# Designing a nanobody against a gamma-glutamylcyclotransferase AIG2-like protein

A leucine on one of the target's helices marks this binding site, and the starting nanobody surrounds it with aromatic and aliphatic side chains. The target is a gamma-glutamylcyclotransferase AIG2-like domain-containing protein. Nothing here is measured in a lab: structures and outcomes alike are computer predictions.

Target sequence: MPIYAAYGSNMSPDQMTERAPHSPMSGTGWLRGWRLTFAGADIGWEGSLATVTEDRDDPEAKVFVVLYDVPDEDEATLDRWEGSELGIHRKIRARVDTTDGPVLAWLYVMDAYEGGLPSARYLGVMADAAESAGAPAEYVQDIRLREARNVGPGPGPVDS

Starting nanobody: QVQLVESGGGLVQAGGSLRLSCAASGSITSFNIMGWYRQAPGKQRDFLAVISISGGTIYADSVKGRFTISRDNAKNTAYLQMNSLKVEDTAVYYCAAFRYGGGGDLYWGQGTQVTVSS

Predicted structure:
Amino acid sequence: MPIYAAYGSNMSPDQMTERAPHSPMSGTGWLRGWRLTFAGADIGWEGSLATVTEDRDDPEAKVFVVLYDVPDEDEATLDRWEGSELGIHRKIRARVDTTDGPVLAWLYVMDAYEGGLPSARYLGVMADAAESAGAPAEYVQDIRLREARNVGPGPGPVDS
Amino acid sequence: QVQLVESGGGLVQAGGSLRLSCAASGSITSFNIMGWYRQAPGKQRDFLAVISISGGTIYADSVKGRFTISRDNAKNTAYLQMNSLKVEDTAVYYCAAFRYGGGGDLYWGQGTQVTVSS
Repeated sequence: MPIYAAYGSNMSPDQMTERAPHSPMSGTGWLRGWRLTFAGADIGWEGSLATVTEDRDDPEAKVFVVLYDVPDEDEATLDRWEGSELGIHRKIRARVDTTDGPVLAWLYVMDAYEGGLPSARYLGVMADAAESAGAPAEYVQDIRLREARNVGPGPGPVDS
Repeated sequence: QVQLVESGGGLVQAGGSLRLSCAASGSITSFNIMGWYRQAPGKQRDFLAVISISGGTIYADSVKGRFTISRDNAKNTAYLQMNSLKVEDTAVYYCAAFRYGGGGDLYWGQGTQVTVSS
């Protein structure tokens, strides 16, 4: 069964169950040689979206991931939620290091340059999901403490 | 329902420019992203650019620097400024509107032909 690696809001089991109800969590792991960053300024949640990029300058860089066993019907549903057929994300395959050895997983990567700031709400959702999945406390705190979008005096807060 | 109407297509010489428009009407609050795509005969539809209601953008690498997406929220209209056109830019250009992350409705325009001659 294909393995999906989630590093963003889909680390939340509740969100994943809503989007992909037949895709059980199968573990956690690390995407090594990559770093968590943000791109696509203001596309969703009033801010940049989470993505990952290779970090050739820091071989200690890693991204925590939750792994899901995803059947074909749920993969199609996730593709719609992530907007991969609409160019928001593209799919890649990468090795994820687990306590039981490396596994090959697919993940969504935004096909855009790095930039912009996420909303504080989005960071909170990601940090809570990582924490509940067992990510190290230092990793979770790093997410919570990242610079967030300034809401400023513009048109005001706007949800979806 | 949302209706999308593209305009501004046509024949243009290589190196030239065109500006496409996509006017949205109907249930405007049902989407927050507008985007441009194209399809050449016998090929899959290619992503070009998207823009959010807040002005955030994503571009395909193949058009970055040549194409610019913009949006006039008062007119519910998205634009695609296409500069330095090449023969390989020949395609039917489609506008789309959707809500990111919702799994909701996806709306497409009928398309406008762009033909770039050598």

That leucine is target L86. Against it lie binder Y37, F47 and W108 from the framework and F98 and L106 from CDR3, the third binding loop, with Y37 also hydrogen-bonding to its backbone. Nearby, binder I33, S52, I58 and Y100 gather around target I43. Numbering runs sequentially along each chain and follows no antibody scheme.

Each mutant is built on, and compared with, the working design, meaning the best design so far.

## G101A+G102S

In the prediction, G101A+G102S renders the binder far less sticky toward the target. Both CDR3 glycines only graze target W81, and the mutant has no reliable placement. Even small side chains may restrict the shapes this loop can take, though the effects of the two cannot be separated. The starting sequence remains the working design.

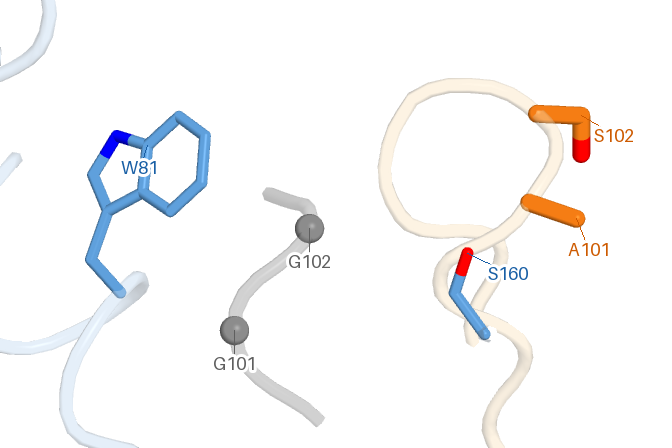
G101A+G102S laid onto the earlier pose near target W81 and S160, with old side chains gray, new ones orange and target residues blue. Throughout, dashed lines are the polar contacts of just the one model drawn; some don't hold up in repeat predictions, and the text doesn't count them.

## V50M+Y100I

Following V50M+Y100I, the target is expected to be bound worse than by the working design. Beforehand, V50 in CDR2 touches target I88, while Y100 in CDR3 lies against target I43, L49 and I88. The new contacts are uncertain. Isoleucine may cover this nonpolar patch less well than a ring, or methionine may crowd it. Neither is kept.

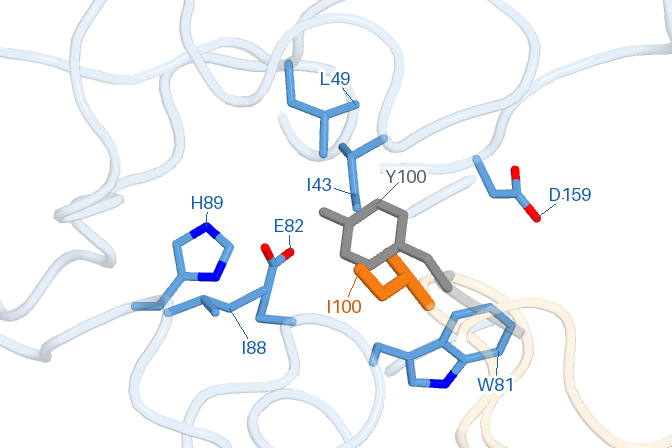
Y100I among target I43, L49, E82, I88 and H89.

## R99Q+G104S

Introduced into this binder, R99Q+G104S is a neutral change for predicted binding. Neither CDR3 position starts with a lasting contact. Q99 now touches target W45, while S104 stays free. The binder shifts, so that its N32 gains a hydrogen bond to the target I43 backbone and its S52 loses one to the D42 backbone. Gains and losses may cancel, and the pair is set aside.

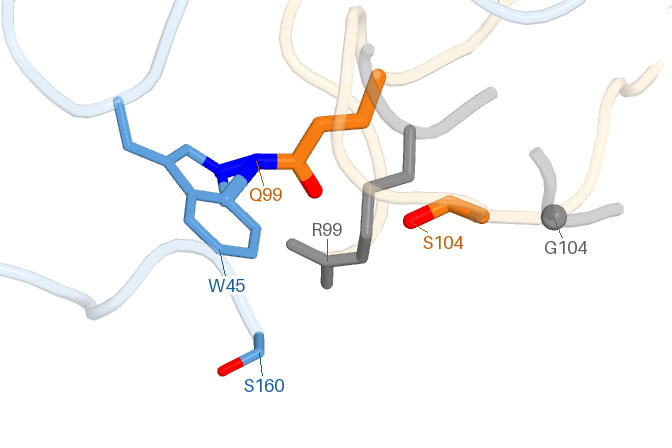
R99Q+G104S with target W45 and S160.

## Y100F+G103A

All told, the Y100F+G103A mutant is predicted to bind the target about the same. F100 keeps the tyrosine's contacts with target I43, L49 and I88 and adds E82 and H89, which suggests that the hydroxyl is dispensable. A103 brushes target R80 and W81, much as the glycine brushes W81. The working design is unchanged.

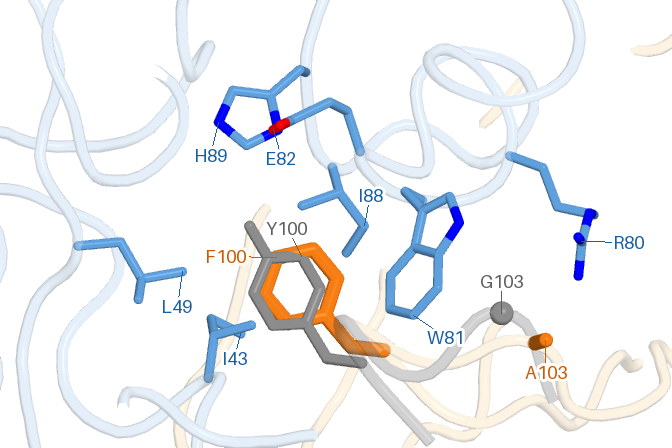
Y100F+G103A with target I43, L49, R80, W81 and I88.

## G101R+G103A

Next comes G101R+G103A, and predicted affinity for the target worsens sharply. The glycines sit lightly against target W81, and the mutant finds no convincing position. Since G103A is tolerated alongside Y100F, suspicion falls on the long, charged arginine, which may not fit this part of CDR3. Both replacements are dropped.

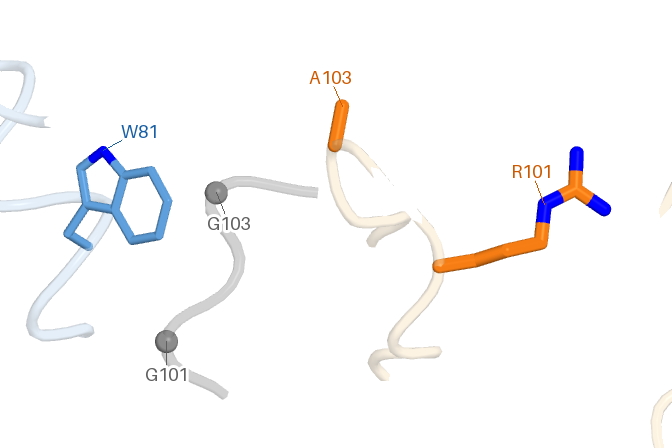
G101R+G103A laid onto the earlier pose beside target W81.

## S54R+F98D

As modelled, S54R+F98D leaves the binder much less sticky toward the target. S54 in CDR2 originally touches target D42, and F98 rests on target L86; their successors cannot be placed reliably. Arginine could in principle suit the acidic D42, whereas aspartate puts a charge where a ring meets a leucine, a plausible source of the loss. Neither goes forward.

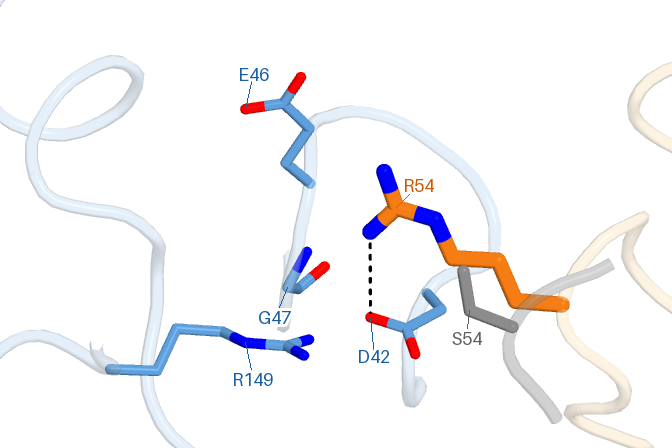
S54R with target D42, E46, G47 and R149.

## I58V+G103W

After I58V+G103W, the target is predicted to be held less well than by the working design. I58 in CDR2 fits against target G40, I43 and M110, while G103 skims target W81. The mutant's arrangement is unclear. Valine, a carbon shorter, may leave a gap, or tryptophan may be too bulky for the loop. The pair is discarded.

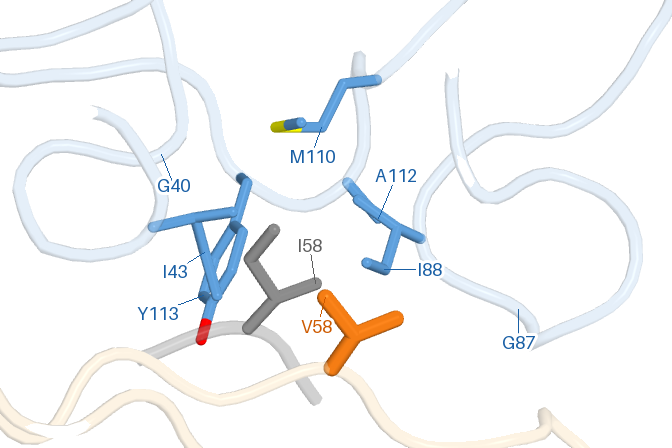
I58V with target G40, I43, I88 and M110.

## S52L+I58L

In this binder, S52L+I58L is a large setback for predicted binding. S52 in CDR2 hydrogen-bonds to the backbone of target D42 and, like I58, touches target I43. No dependable new contacts emerge. A leucine side chain cannot make the serine's bond, and at position 58 it branches differently from isoleucine, so either change could spoil the fit. S52 and I58 stay.

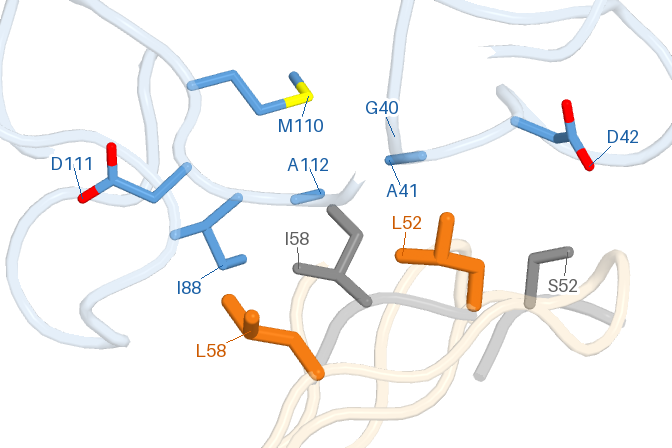
S52L+I58L with target G40, D42, I88 and M110.

## F98S+Y100R

Overall, the F98S+Y100R mutant is computed to bind the target far more weakly. It gives up the CDR3 rings that cover target L86, I43, L49 and I88, and its position becomes uncertain. A small polar serine and a charged arginine are probably poor partners for these hydrocarbon side chains. The working design keeps both rings.

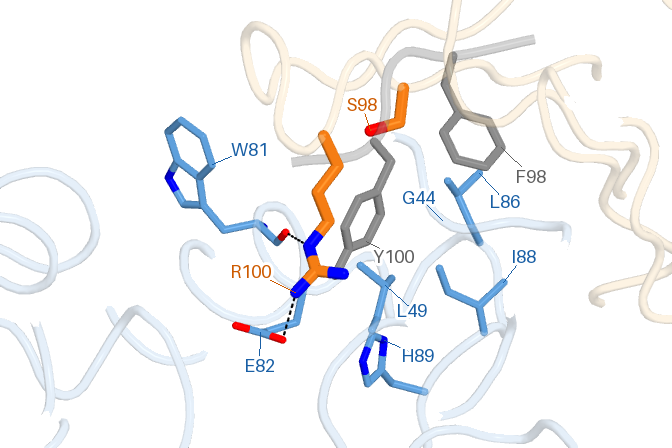
F98S+Y100R with target L49, E82, L86 and I88.

## G102M+G103I

With G102M+G103I, predicted affinity for the target is maintained. Where the CDR3 glycines hardly reach target W81, I103 now rests against it and M102 meets target P157. The binder shifts, its N32 hydrogen-bonding to the target I43 backbone and its R99 touching target W45. These added contacts bring no clear benefit, for reasons the structure does not reveal, and the pair is not adopted.

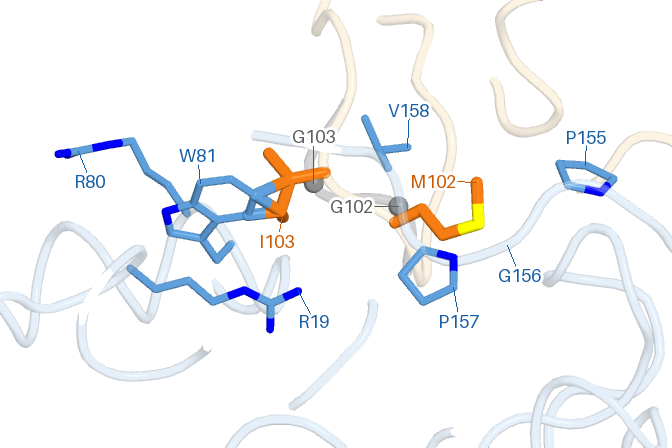
G102M+G103I near target R80, W81 and P157, with the old binder laid onto the new pose.

## G101P+G104D

In the prediction, G101P+G104D makes the binder far stickier toward the target. G101 only grazes target R19 and W81, whereas P101 presses against W81 and D159. Binder G102 also gains a backbone-to-backbone hydrogen bond with W81. Proline restricts the backbone and may hold CDR3 in a shape suited to that bond. D104, like the glycine before it, has no lasting contact, but an indirect contribution is possible. This mutant becomes the working design.

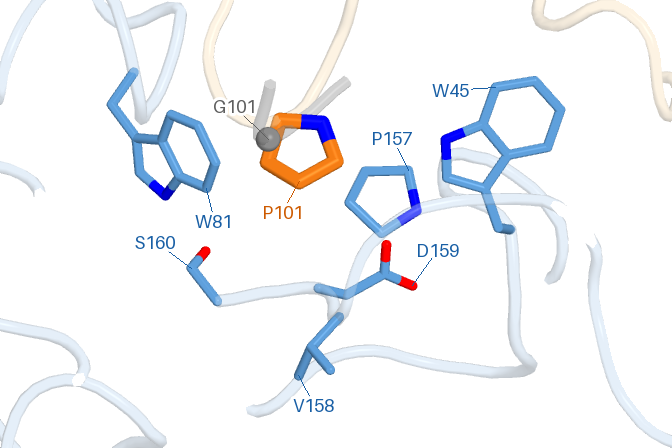
G101P with target W45, W81, P157 and D159.

## F98Y+Y100V

Following F98Y+Y100V, the target is expected to be bound far worse than by the working design. In that design, F98 touches target L86 and I88, and Y100 touches target I43, L49, E82 and I88. The mutant cannot be placed with confidence. Valine may be too short to span the patch, or the new hydroxyl at 98 may sit badly among nonpolar groups. Neither is retained.

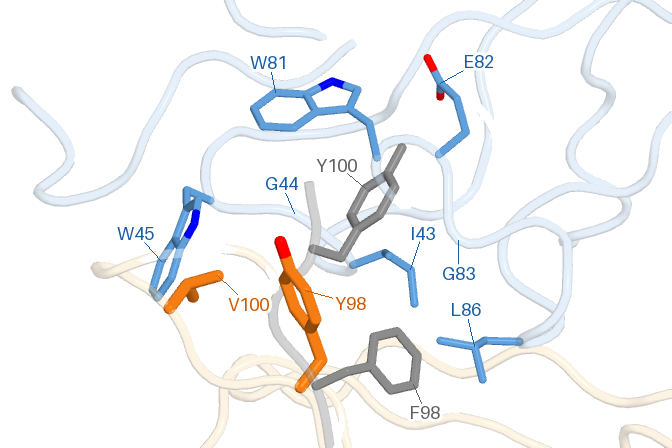
F98Y+Y100V laid onto the earlier pose near target I43, E82 and L86.

## N32A+G102L

Introduced here, N32A+G102L is a major setback for predicted binding. N32 in CDR1 leans on target W45, and G102 makes the backbone bond to target W81; what replaces these contacts is unresolved. Alanine may fall short of W45, or leucine may disturb the loop shape behind the bond. The working design stands.

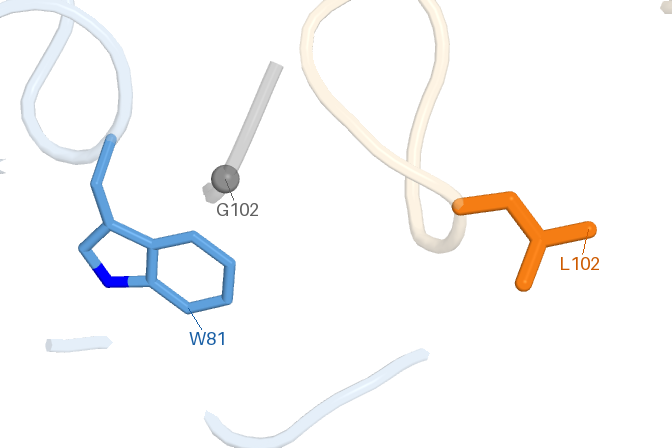
G102L laid onto the earlier pose beside target W81.

## I58A+P101I

Taken as a whole, the I58A+P101I mutant is predicted to bind much more weakly. I58 contacts target I43, I88, M110 and A112, and P101 contacts target W81 and D159. No trustworthy arrangement appears for the mutant. Alanine removes most of a nonpolar side chain and isoleucine lifts the proline's constraint, so either could be responsible. Both are rejected.

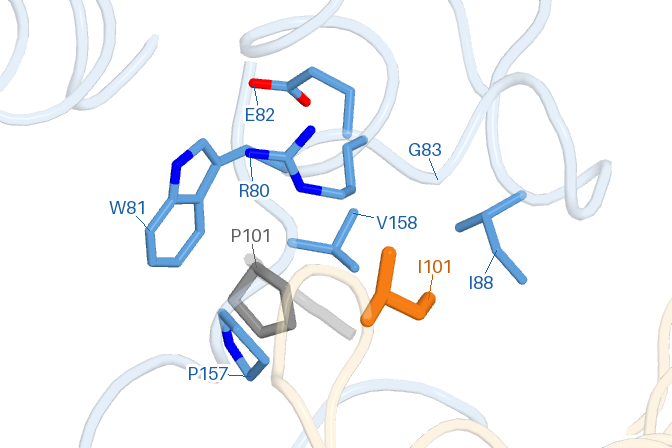
P101I with target R80, W81, E82 and P157.

## G103P+L106P

Next is G103P+L106P, and predicted affinity for the target improves greatly. G103 only brushes target R80, while P103 settles against W81. P106 keeps the leucine's contact with target L86, and binder I58 loses touch with target A112. Proline rings often sit well on aromatic side chains, and further stiffening of CDR3 may help, though neither replacement can be credited alone. Both enter the working design.

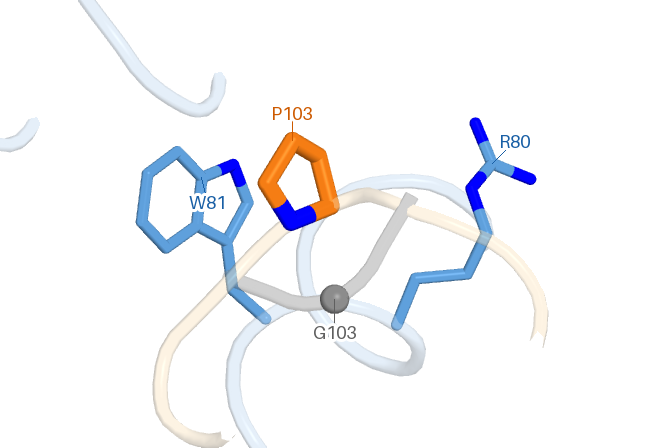
G103P beside target R80 and W81.

## S30G+Y100F

As modelled, S30G+Y100F renders the binder no more or less sticky toward the target. Position 30 in CDR1 has no stable contact before or after. F100 meets target I43, G44, L49, E82, I88 and H89 just as Y100 does, and adds a backbone hydrogen bond to target W45. Again the ring seems to matter more than its hydroxyl. The working design keeps S30 and Y100.

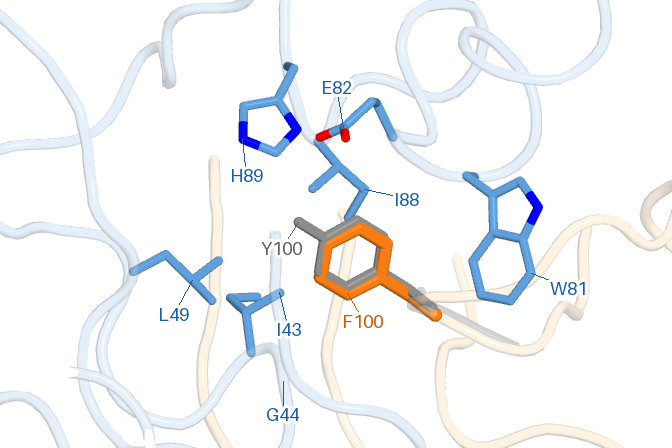
Y100F among target I43, G44, L49, E82, I88 and H89.

## F98L+G102V

After F98L+G102V, the target is predicted to be held far less well than by the working design. L98 still touches target L86 but misses I88, and V102 loses the backbone bond to target W81. Elsewhere, binder Y100 parts from target H89, while binder F47 gains contact with L86. Leucine's shorter reach and valine's narrower range of backbone shapes may both contribute. Neither is kept.

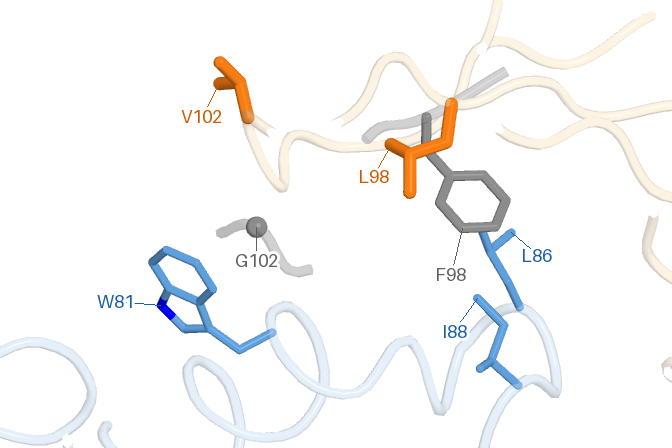
F98L+G102V with target W81, L86 and I88.

## Y100A+P106W

Placed in this binder, Y100A+P106W is a severe setback for predicted binding. Y100 spans the patch around target I43, L49 and I88, and P106 sits against target L86. The mutant's contacts are uncertain, but alanine probably leaves the patch uncovered, and tryptophan may crowd the rings already around L86. The pair is dropped.

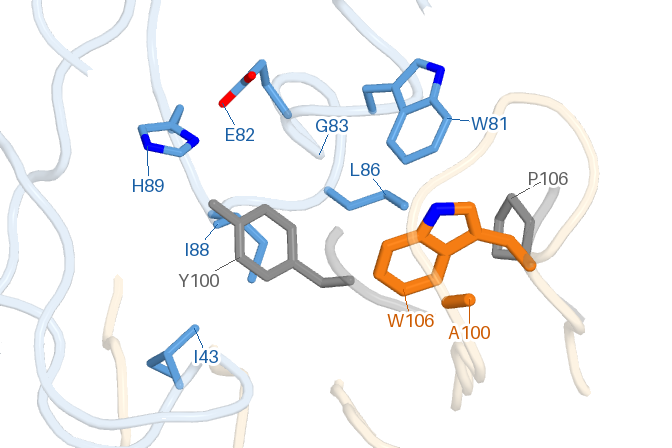
Y100A+P106W laid onto the earlier pose near target I43, L86, I88 and H89.

## What this target wants from a binder

The best design carries G101P+G103P+G104D+L106P. It is predicted to bind far better than the starting nanobody, and its interface is modelled with confidence.

Final sequence: QVQLVESGGGLVQAGGSLRLSCAASGSITSFNIMGWYRQAPGKQRDFLAVISISGGTIYADSVKGRFTISRDNAKNTAYLQMNSLKVEDTAVYYCAAFRYPGPDDPYWGQGTQVTVSS

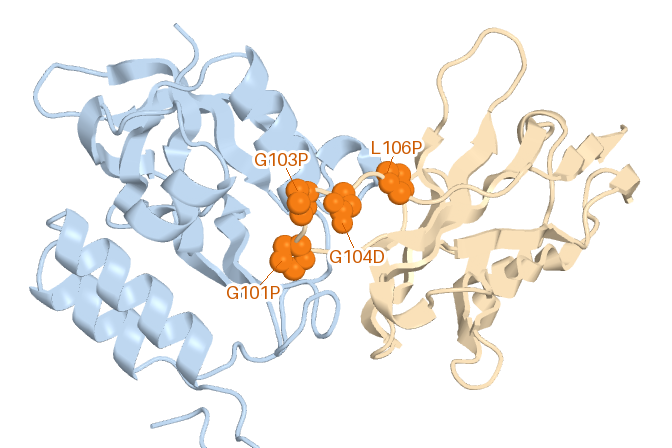
The whole final complex, with the target pale blue, the binder pale orange and side chains that differ from the start as orange spheres.

The predictions favor nonpolar cover for target L86, I88 and I43. Binder Y37, F98, P106 and W108 enclose L86, with Y37 bonding to its backbone, while I58 and Y100 bridge I43 and I88. Position 100 appears to need an aromatic ring, tyrosine or phenylalanine. Phenylalanine is favored at 98, isoleucine at 58, and at 52 a serine that can bond to the target D42 backbone. These preferences are inferences, since every replacement is tested with a partner.

Beside target W81, the predictions favor a proline-rich CDR3, with P101 and P103 flanking a G102 that supplies the backbone hydrogen bond. P101 is not among the final design's steady contacts, so its role may be to shape the loop. Methionine at 102 is tolerated in the earlier, glycine-rich loop, but once the bond is present, the mutants that replace G102 fare much worse.

The changes to avoid, by these predictions, are small, charged or aliphatic substitutes for the rings at 98 and 100, a trimmed or reshaped I58, and bulky side chains at 102 in the proline-rich loop.